Q: What surface does this minibinder cover on its target, an Nmd3 N-terminal domain-containing protein from the Parcubacteria group?

The target sequence is: MRLTNKPYPSRFKDRQELKAKKGLKVCKSCQAVFYKKSWHHPGPEQSMVQDKSHLKPKTYNLKPSLCPACQMIKNHQFEGEIAITNFSENYPQELINLIKNFCQRAYEIDPMDRLIGIKKTKDGLIITTTENQLAVKLAKKIKDVFKKVQIKISYSSEPSEVVHIKLIMSS

The 81-residue starting binder is: GEEEIIVFPNPSEEELKLNEEQFEKALEMLSEGLANPDKEEEIMERYIAEAESEKEKELFRRFFNRSSAFFSDIIKDINSQ

In silico complex, binder last:
Amino acid sequence: MRLTNKPYPSRFKDRQELKAKKGLKVCKSCQAVFYKKSWHHPGPEQSMVQDKSHLKPKTYNLKPSLCPACQMIKNHQFEGEIAITNFSENYPQELINLIKNFCQRAYEIDPMDRLIGIKKTKDGLIITTTENQLAVKLAKKIKDVFKKVQIKISYSSEPSEVVHIKLIMSS
Amino acid sequence: GEEEIIVFPNPSEEELKLNEEQFEKALEMLSEGLANPDKEEEIMERYIAEAESEKEKELFRRFFNRSSAFFSDIIKDINSQ
């Protein structure tokens, strides 16, 4: 999986989008909407058809875009990686469920927090995420749930926003 | 030995490329409806009548059906204060 570090997206992109006139950017892939300096989930699908007569007529500029998370995934990039090693040859379903559930809850709060994938290795797993802090929080949760887990955290040196986490399990 | 366990589907490059023009038209439909809330269904029917494929018609219907709660909450939040 390709690693790329670009500090641009969070700070510079937010400033540029703040200067846009009354406009909403809509991600063409996940349909997240950018307003008030951040990306937000769209509302519920198909169950919330409502009369819009309560809205005042206004001109809104809806612009197509690709959100940073979808851009990163399209480019085969990530900012978080967890390598779990020294694990038995069978992965307990408890660990897989923990990873999926933790990341799903994070995604529900922030559309930029994505679990990209889980890959089996000989003696463990490789987990990738869009956000480095999602990986950090997930790794700490795994350590809290599974006893005798050694955690080692390192960041890429350039441009320094990718975290690489090693979780060494005790058999 | 190595295998991938995919949790969430990601869009393919072909899906992104194929829908770009249609997505822009759907956003134009929504913008027009927000400016003319009395005529939302009439506007959707026009876009559907001009659509080039059944796939495009379904896209317009899907966006119309998702729009009311979706954008009203965001617009209310933007317009507060």
């Amino acid at each position: 999986m390709r690693l790329t570090n670009k500090p641009y997206p969070s700070r510079f992109k937010d400033r540029q989008e703040l200067k846009a006139k009354k406009g909403l950017k809509v991600c063409k892939s996940c349909q997240a909407v950018f307003y008030k300096k951040s990306w937000h989930h769209p509302g519920p699908e198909q169950s919330m058809v409502q009369d819009k007569s309560h809205l005042k007529p206004k001109t809104y500029n809806l612009k197509p875009s690709l959100c940073p998370a979808c851009q990163m995934i399209k480019n085969h990039q990530f900012e978080g990686e967890i390598a779990i090693t020294n694990f038995s040859e069978n992965y307990p379903q408890e660990l897989i469920n923990l990873i999926k559930n933790f990341c799903q809850r994070a995604y529900e709060i922030d559309p930029m927090d994505r679990l990209i994938g889980i890959k089996k290795t000989k003696d463990g797993l490789i987990i990738t995420t869009t956000e480095n802090q999602l990986a950090v929080k997930l790794a700490k949760k795994i350590k809290d749930v599974f006893k005798k887990v050694q955690i080692k955290i390192s960041y890429s040196s350039e441009p320094s926003e990718v975290v690489h986490i090693k979780l060494i399990m005790s058999s | 030995g190595e295998e991938e366990i995919i949790v969430f589907p990601n869009p393919s490059e072909e899906e992104l490329k194929l829908n770009e023009e249609q997505f822009e038209k759907a956003l134009e439909m929504l913008s027009e409806g927000l400016a003319n809330p009395d005529k939302e269904e009439e506007i959707m029917e026009r876009y559907i009548a001009e659509a080039e494929s059944e796939k495009e018609k379904e896209l317009f219907r899907r966006f119309f059906n998702r729009s009311s709660a979706f954008f009203s909450d965001i617009i209310k939040d933007i317009n507060s204060q």

A: Binder helices 2 and 4 cover a largely nonpolar patch formed by target Leu24, Val26, Val33, Tyr35, Tyr60, Leu62 and Pro64, with several lysines around it. The binder's N-terminal loop also runs along a target strand at Ile118 and Lys120. All structures and outcomes here come from comparing computed models, not from measurements.

Q: Each trial is compared with the parent sequence, the best design so far. What does I75F in helix 4 do?

A: Predicted binding is essentially unchanged. Binder Ile75 rests against target Tyr60, and the larger phenylalanine also reaches target Leu55 and Lys58 as the pose shifts. The extra contact brings no clear benefit, so the mutation is not kept.

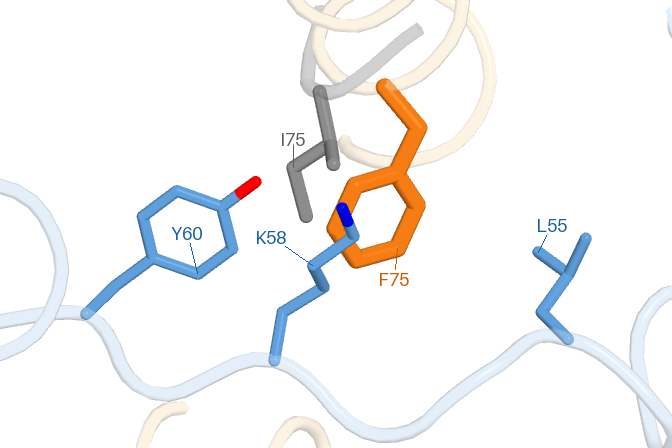
I75F, with the old side chain in gray, the new one in orange, and target Leu55, Lys58 and Tyr60 in blue. Only one of the repeated predictions is pictured each time, with dashes for its possible hydrogen bonds; the text counts only contacts that most of the models share.

Q: What about I5V/D77Q, in the N-terminal loop and helix 4?

A: Expected affinity stays about level, and the parent sequence stands. Binder Ile5 packs against target Ile118 and Lys120, with a backbone hydrogen bond to the former, while binder Asp77 hydrogen-bonds to target Tyr35 and pairs with Lys36. Both replacements only graze the target. The pose shifts and binder Ser68 gains a hydrogen bond to target Lys52, which may offset some of the loss.

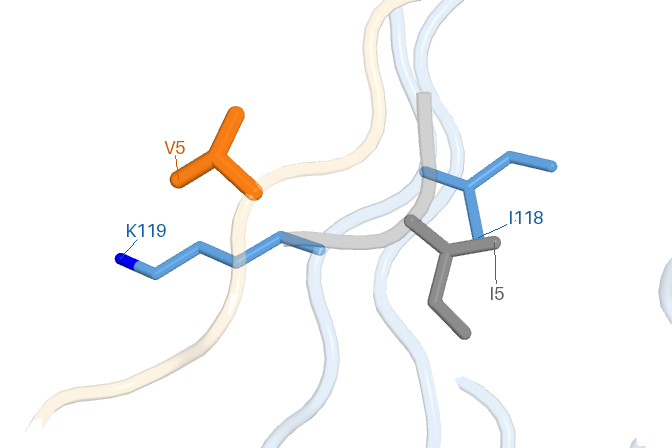
I5V beside target Ile118 and Lys119, with the old binder laid onto the new pose.

Q: How does L34Y/I74V, in helices 2 and 4, fare?

A: It is predicted to weaken binding and is dropped. In the parent sequence, Leu34 meets target Tyr60, and Ile74 meets target Leu24, Val33 and Tyr35. Enlarging one side chain while shortening the other may spoil that fit, but the variant cannot be placed reliably, so the cause is uncertain.

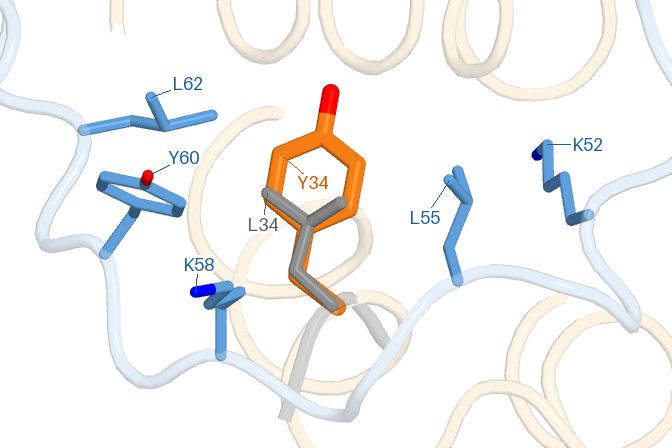
L34Y with target Lys52, Leu55, Lys58, Tyr60 and Leu62.

Q: And N10Q/F23Y, in a loop and helix 2?

A: This variant is predicted to bind more weakly and is set aside. Binder Asn10 hardly reaches the target, whereas Phe23 lies against target Val26, Cys27, Lys28 and Pro64. A tyrosine hydroxyl could be hard to accommodate there. That remains a guess, since the mutations come together and the model gives no dependable pose.

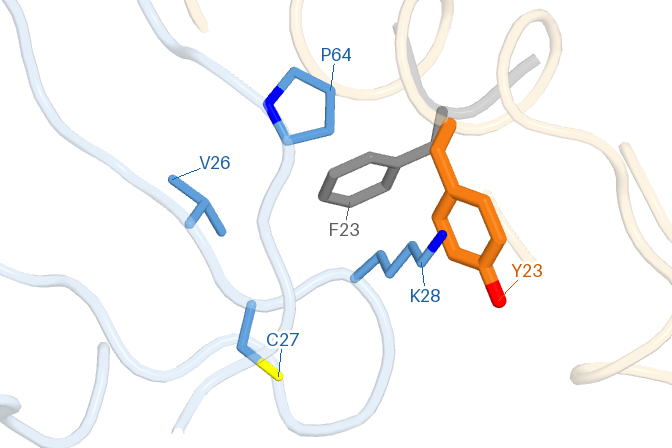
F23Y with target Val26, Cys27, Lys28 and Pro64.

Q: What happens with I5M/S80E, near the binder's two ends?

A: Predicted binding hardly moves, so neither is kept. In a shifted pose, binder Met5 lies against target Lys119 in place of the isoleucine's contacts with Ile118 and Lys120. Binder position 80 makes no lasting contact as either serine or glutamate.

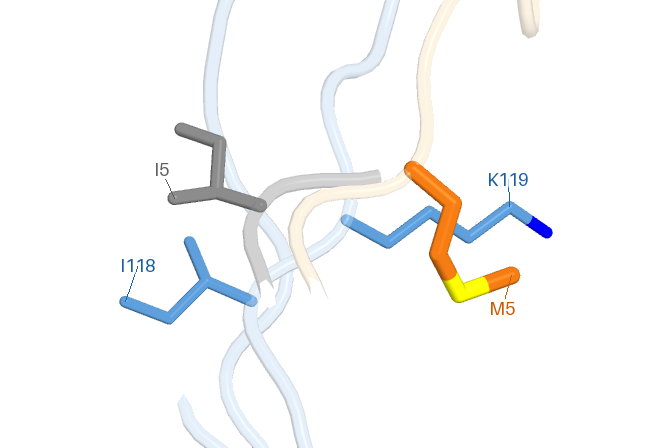
I5M near target Ile118 and Lys119, with the old binder superimposed on the new pose.

Q: What does E2Q do in the N-terminal loop?

A: It leaves expected affinity much the same and is not adopted. Binder Glu2 touches target Thr121, while glutamine only brushes target Lys120. Neither that contact nor the negative charge seems important.

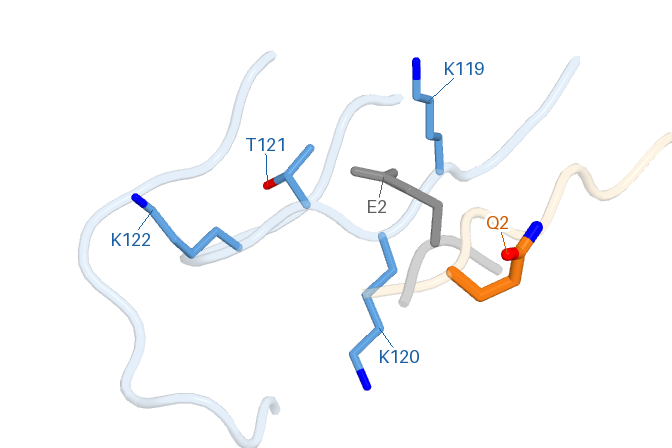
E2Q beside target Lys119, Lys120, Thr121 and Lys122.

Q: And A69L in helix 4?

A: It is predicted to bind about as tightly as the parent sequence, which stays. Binder Ala69 scarcely meets target Gln50, and leucine reaches target Gln46 with a shift in pose. These polar neighbors may offer little reward for more hydrocarbon.

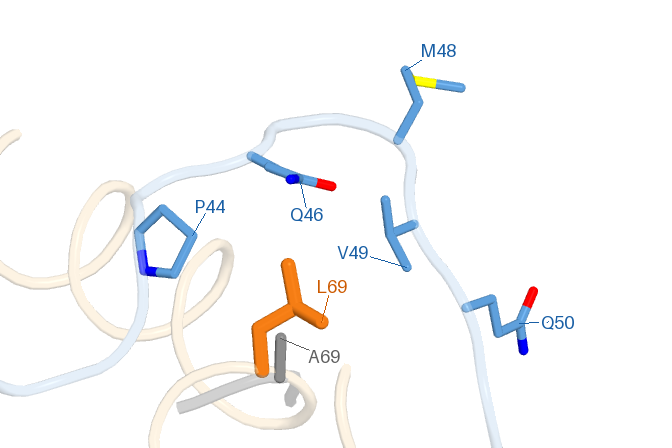
A69L with target Pro44, Gln46, Met48, Val49 and Gln50.

Q: What comes of I75L?

A: There is no clear change in predicted binding, and isoleucine stays. Leucine retains the contact with target Tyr60 and adds Leu55, while binder Asn79 loses its hydrogen bond to target Lys58. In this background, position 75 appears to tolerate several nonpolar shapes.

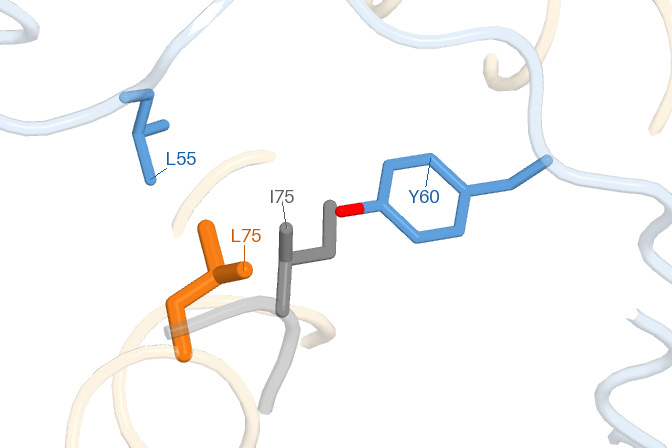
I75L beside target Leu55 and Tyr60.

Q: How about S31A/F71L, in helices 2 and 4?

A: Predicted binding is much stronger, and this becomes the parent sequence. Binder Ser31 hydrogen-bonds to the backbone of target Tyr60, whereas alanine packs against target Leu62. Binder Phe71 contacts target Leu24 and Leu62, whereas leucine contacts Val33 and Leu62.

Elsewhere, binder Pro37 gains target Leu55, and binder Ser72 hydrogen-bonds to target Lys52, although the salt bridge from binder Arg66 to target Glu45 is lost. Smaller nonpolar side chains may let both helices settle better around target Leu62, but neither mutation can be credited alone.

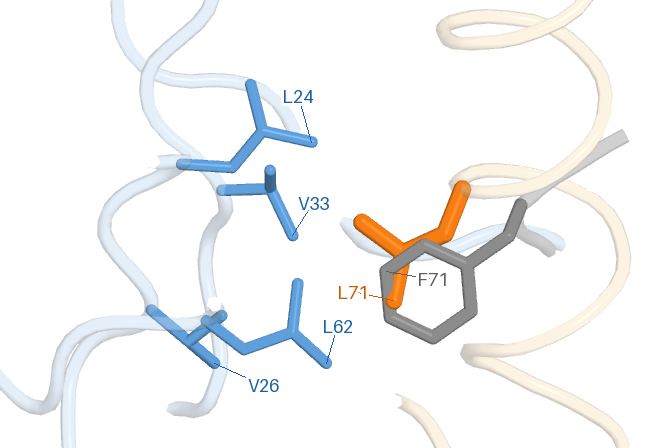
F71L with target Leu24, Val26, Val33 and Leu62.

Q: On that parent sequence, what does E20N/S68K do in the same two helices?

A: The pair is expected to reduce affinity and is discarded. The salt bridge from binder Glu20 to target Lys28 becomes a hydrogen bond from asparagine. Binder Ser68 only skims target Lys52, and lysine puts a like charge close to it. Both mutations make the binder more positive beside target lysines, a plausible reason for the loss.

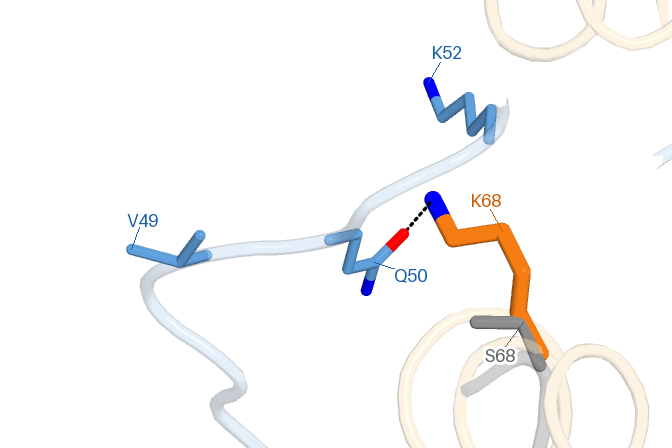
S68K near target Val49, Gln50 and Lys52.

Q: What does I75F do now that S31A/F71L is present?

A: Here it is predicted to weaken binding, so Ile75 remains. The isoleucine now sits against target Leu55 and Tyr60, while phenylalanine finds no stable contact. Binder Phe23 also loses target Cys27. Since the same mutation is neutral in the starting design, the altered interface seems less able to accommodate a ring.

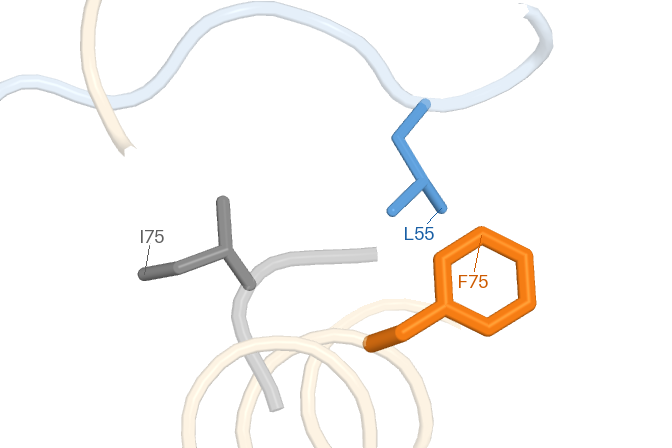
I75F near target Leu55, with the old binder overlaid on the new pose.

Q: What about the loop mutations I5D/P37Q?

A: Predicted binding is weaker, and neither carries forward. Binder Ile5 makes only glancing contact in this parent sequence, and aspartate lies against target Lys119. At binder position 37, glutamine trades the proline's contact with target Leu55 for Lys52. Losing proline's nonpolar packing or rigidity may be the cost, though the aspartate could also contribute.

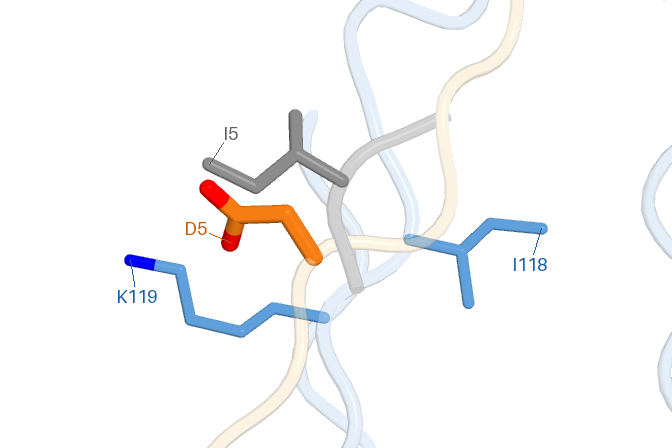
I5D beside target Ile118 and Lys119.

Q: And F8K in the N-terminal loop?

A: It is expected to enhance affinity and joins the parent sequence. Binder Phe8 packs against target Leu115, while lysine just brushes target Ile116, so the residue's own contacts do not explain the gain. The effect may be indirect: binder Val7, Asn65 and Arg66 gain contacts with target Lys100, Glu45 and Gln31, respectively, although binder Ser72 loses its hydrogen bond to target Lys52.

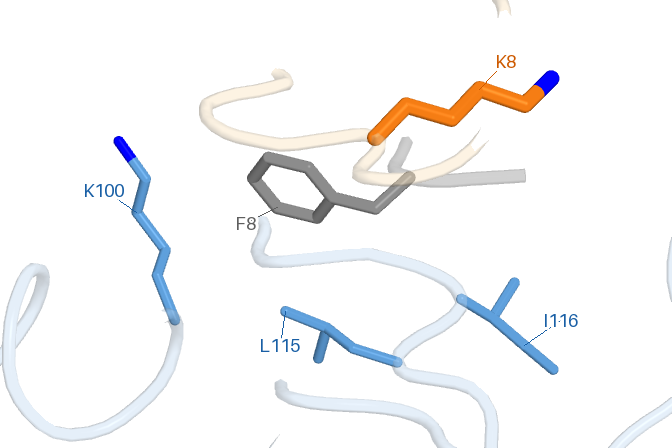
F8K with target Lys100, Leu115 and Ile116.

Q: How does I75N compare?

A: It is predicted to bind far more weakly and is rejected. Asparagine touches target Lys58 and gives up the isoleucine's packing against Leu55 and Tyr60. Binder Leu34, Ala35 and Leu71 also lose target Leu55, Tyr60 and Leu62, respectively. A polar amide here appears to unsettle a nonpolar cluster that both helices share.

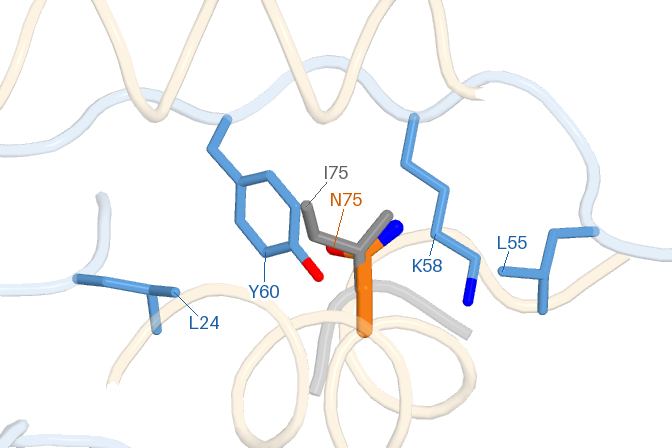
I75N with target Leu24, Leu55, Lys58 and Tyr60.

Q: What is the effect of E3M/V7I in the N-terminal loop?

A: Expected affinity is about the same, leaving the parent sequence in place. Binder Glu3 is only marginally in contact, and methionine rests on target Lys119. Binder Val7 meets target Lys100 and Ile118, with a backbone hydrogen bond to the latter, while isoleucine meets Ile96 and Lys100. The exchanges may roughly cancel.

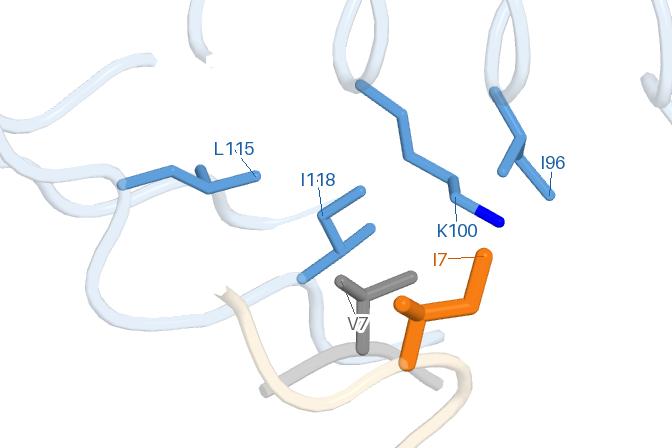
V7I with target Ile96, Lys100, Leu115 and Ile118.

Q: And A69T/S72Y in helix 4?

A: Together they are expected to reduce affinity, so both are dropped. Threonine turns binder Ala69's faint contact with target Gln46 into packing. Tyrosine replaces binder Ser72's hydrogen bonds to target His54 with packing against Lys52 and Leu55. The N-terminal loop gains contacts, but binder Leu34 and Ala35 lose target Leu55 and Tyr60. The bulky ring may crowd that cluster, though this trial does not isolate it.

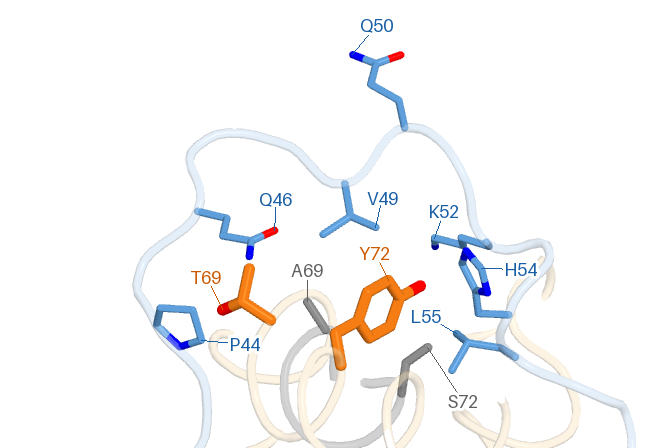
S72Y and A69T with target residues including Gln46, Gln50, Lys52, His54 and Leu55.

Q: What does S67H do in the same helix?

A: It is predicted to strengthen binding and is kept. Binder Ser67 hardly reaches target Pro42. Histidine packs against both Pro42 and Gln31 of the target and hydrogen-bonds to the Gln31 backbone, so its ring probably fills spare room while satisfying a polar group. Binder Leu16 also gains a backbone hydrogen bond to target Gln31, and binder Ile78 meets target Tyr35.

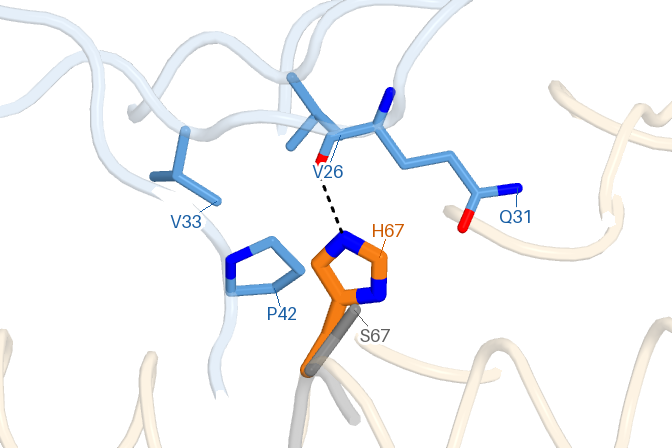
S67H with target Val26, Gln31, Val33 and Pro42.

Q: Which design is best overall?

A: The one carrying F8K/S31A/S67H/F71L. It is predicted to bind much more tightly than the starting design, and its interface is modelled with confidence.

Its sequence is: GEEEIIVKPNPSEEELKLNEEQFEKALEMLAEGLANPDKEEEIMERYIAEAESEKEKELFRRFFNRHSAFLSDIIKDINSQ

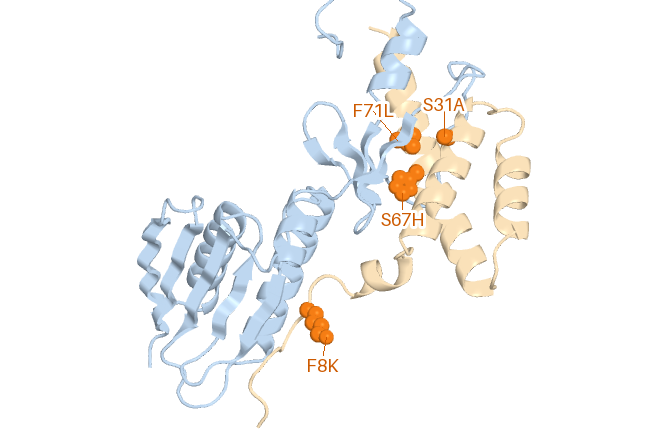
The whole final complex, with the target in pale blue, the binder in pale orange, and side chains that differ from the start as orange spheres.

Q: What does this target want from a binder?

A: The predictions favor a closely fitted nonpolar center. Binder Phe23, Leu27, Leu30, Ala31 and Leu71 cover the area around target Val26, Leu62 and Pro64, with Ala31 and Leu71 favored as a pair. Binder Phe70 and Ile74 extend that cover to target Val33, Leu24 and Tyr35. Binder Leu34, Ala35, Pro37 and Ile75 gather around target Leu55 and Tyr60, where an aliphatic side chain at position 75 looks safest.

Around this center, they favor matching polar groups: histidine at binder position 67 for the backbone of target Gln31, and probably a small hydrogen-bonding residue at 72 for target His54. Binder Glu20, Glu40 and Asp77 pair with target lysines, though Asp77 appears replaceable in the starting design. The N-terminal loop holds the target strand through backbone hydrogen bonds, tolerates several substitutions, and does better with lysine than phenylalanine at position 8.

The predictions argue most strongly against asparagine at binder position 75, and also against phenylalanine there once S31A/F71L is present. Paired mutations give more tentative reasons to avoid added positive charge beside target Lys28 and Lys52, tyrosine at binder positions 23, 34 or 72, a shorter side chain at 74, and the loss of Pro37.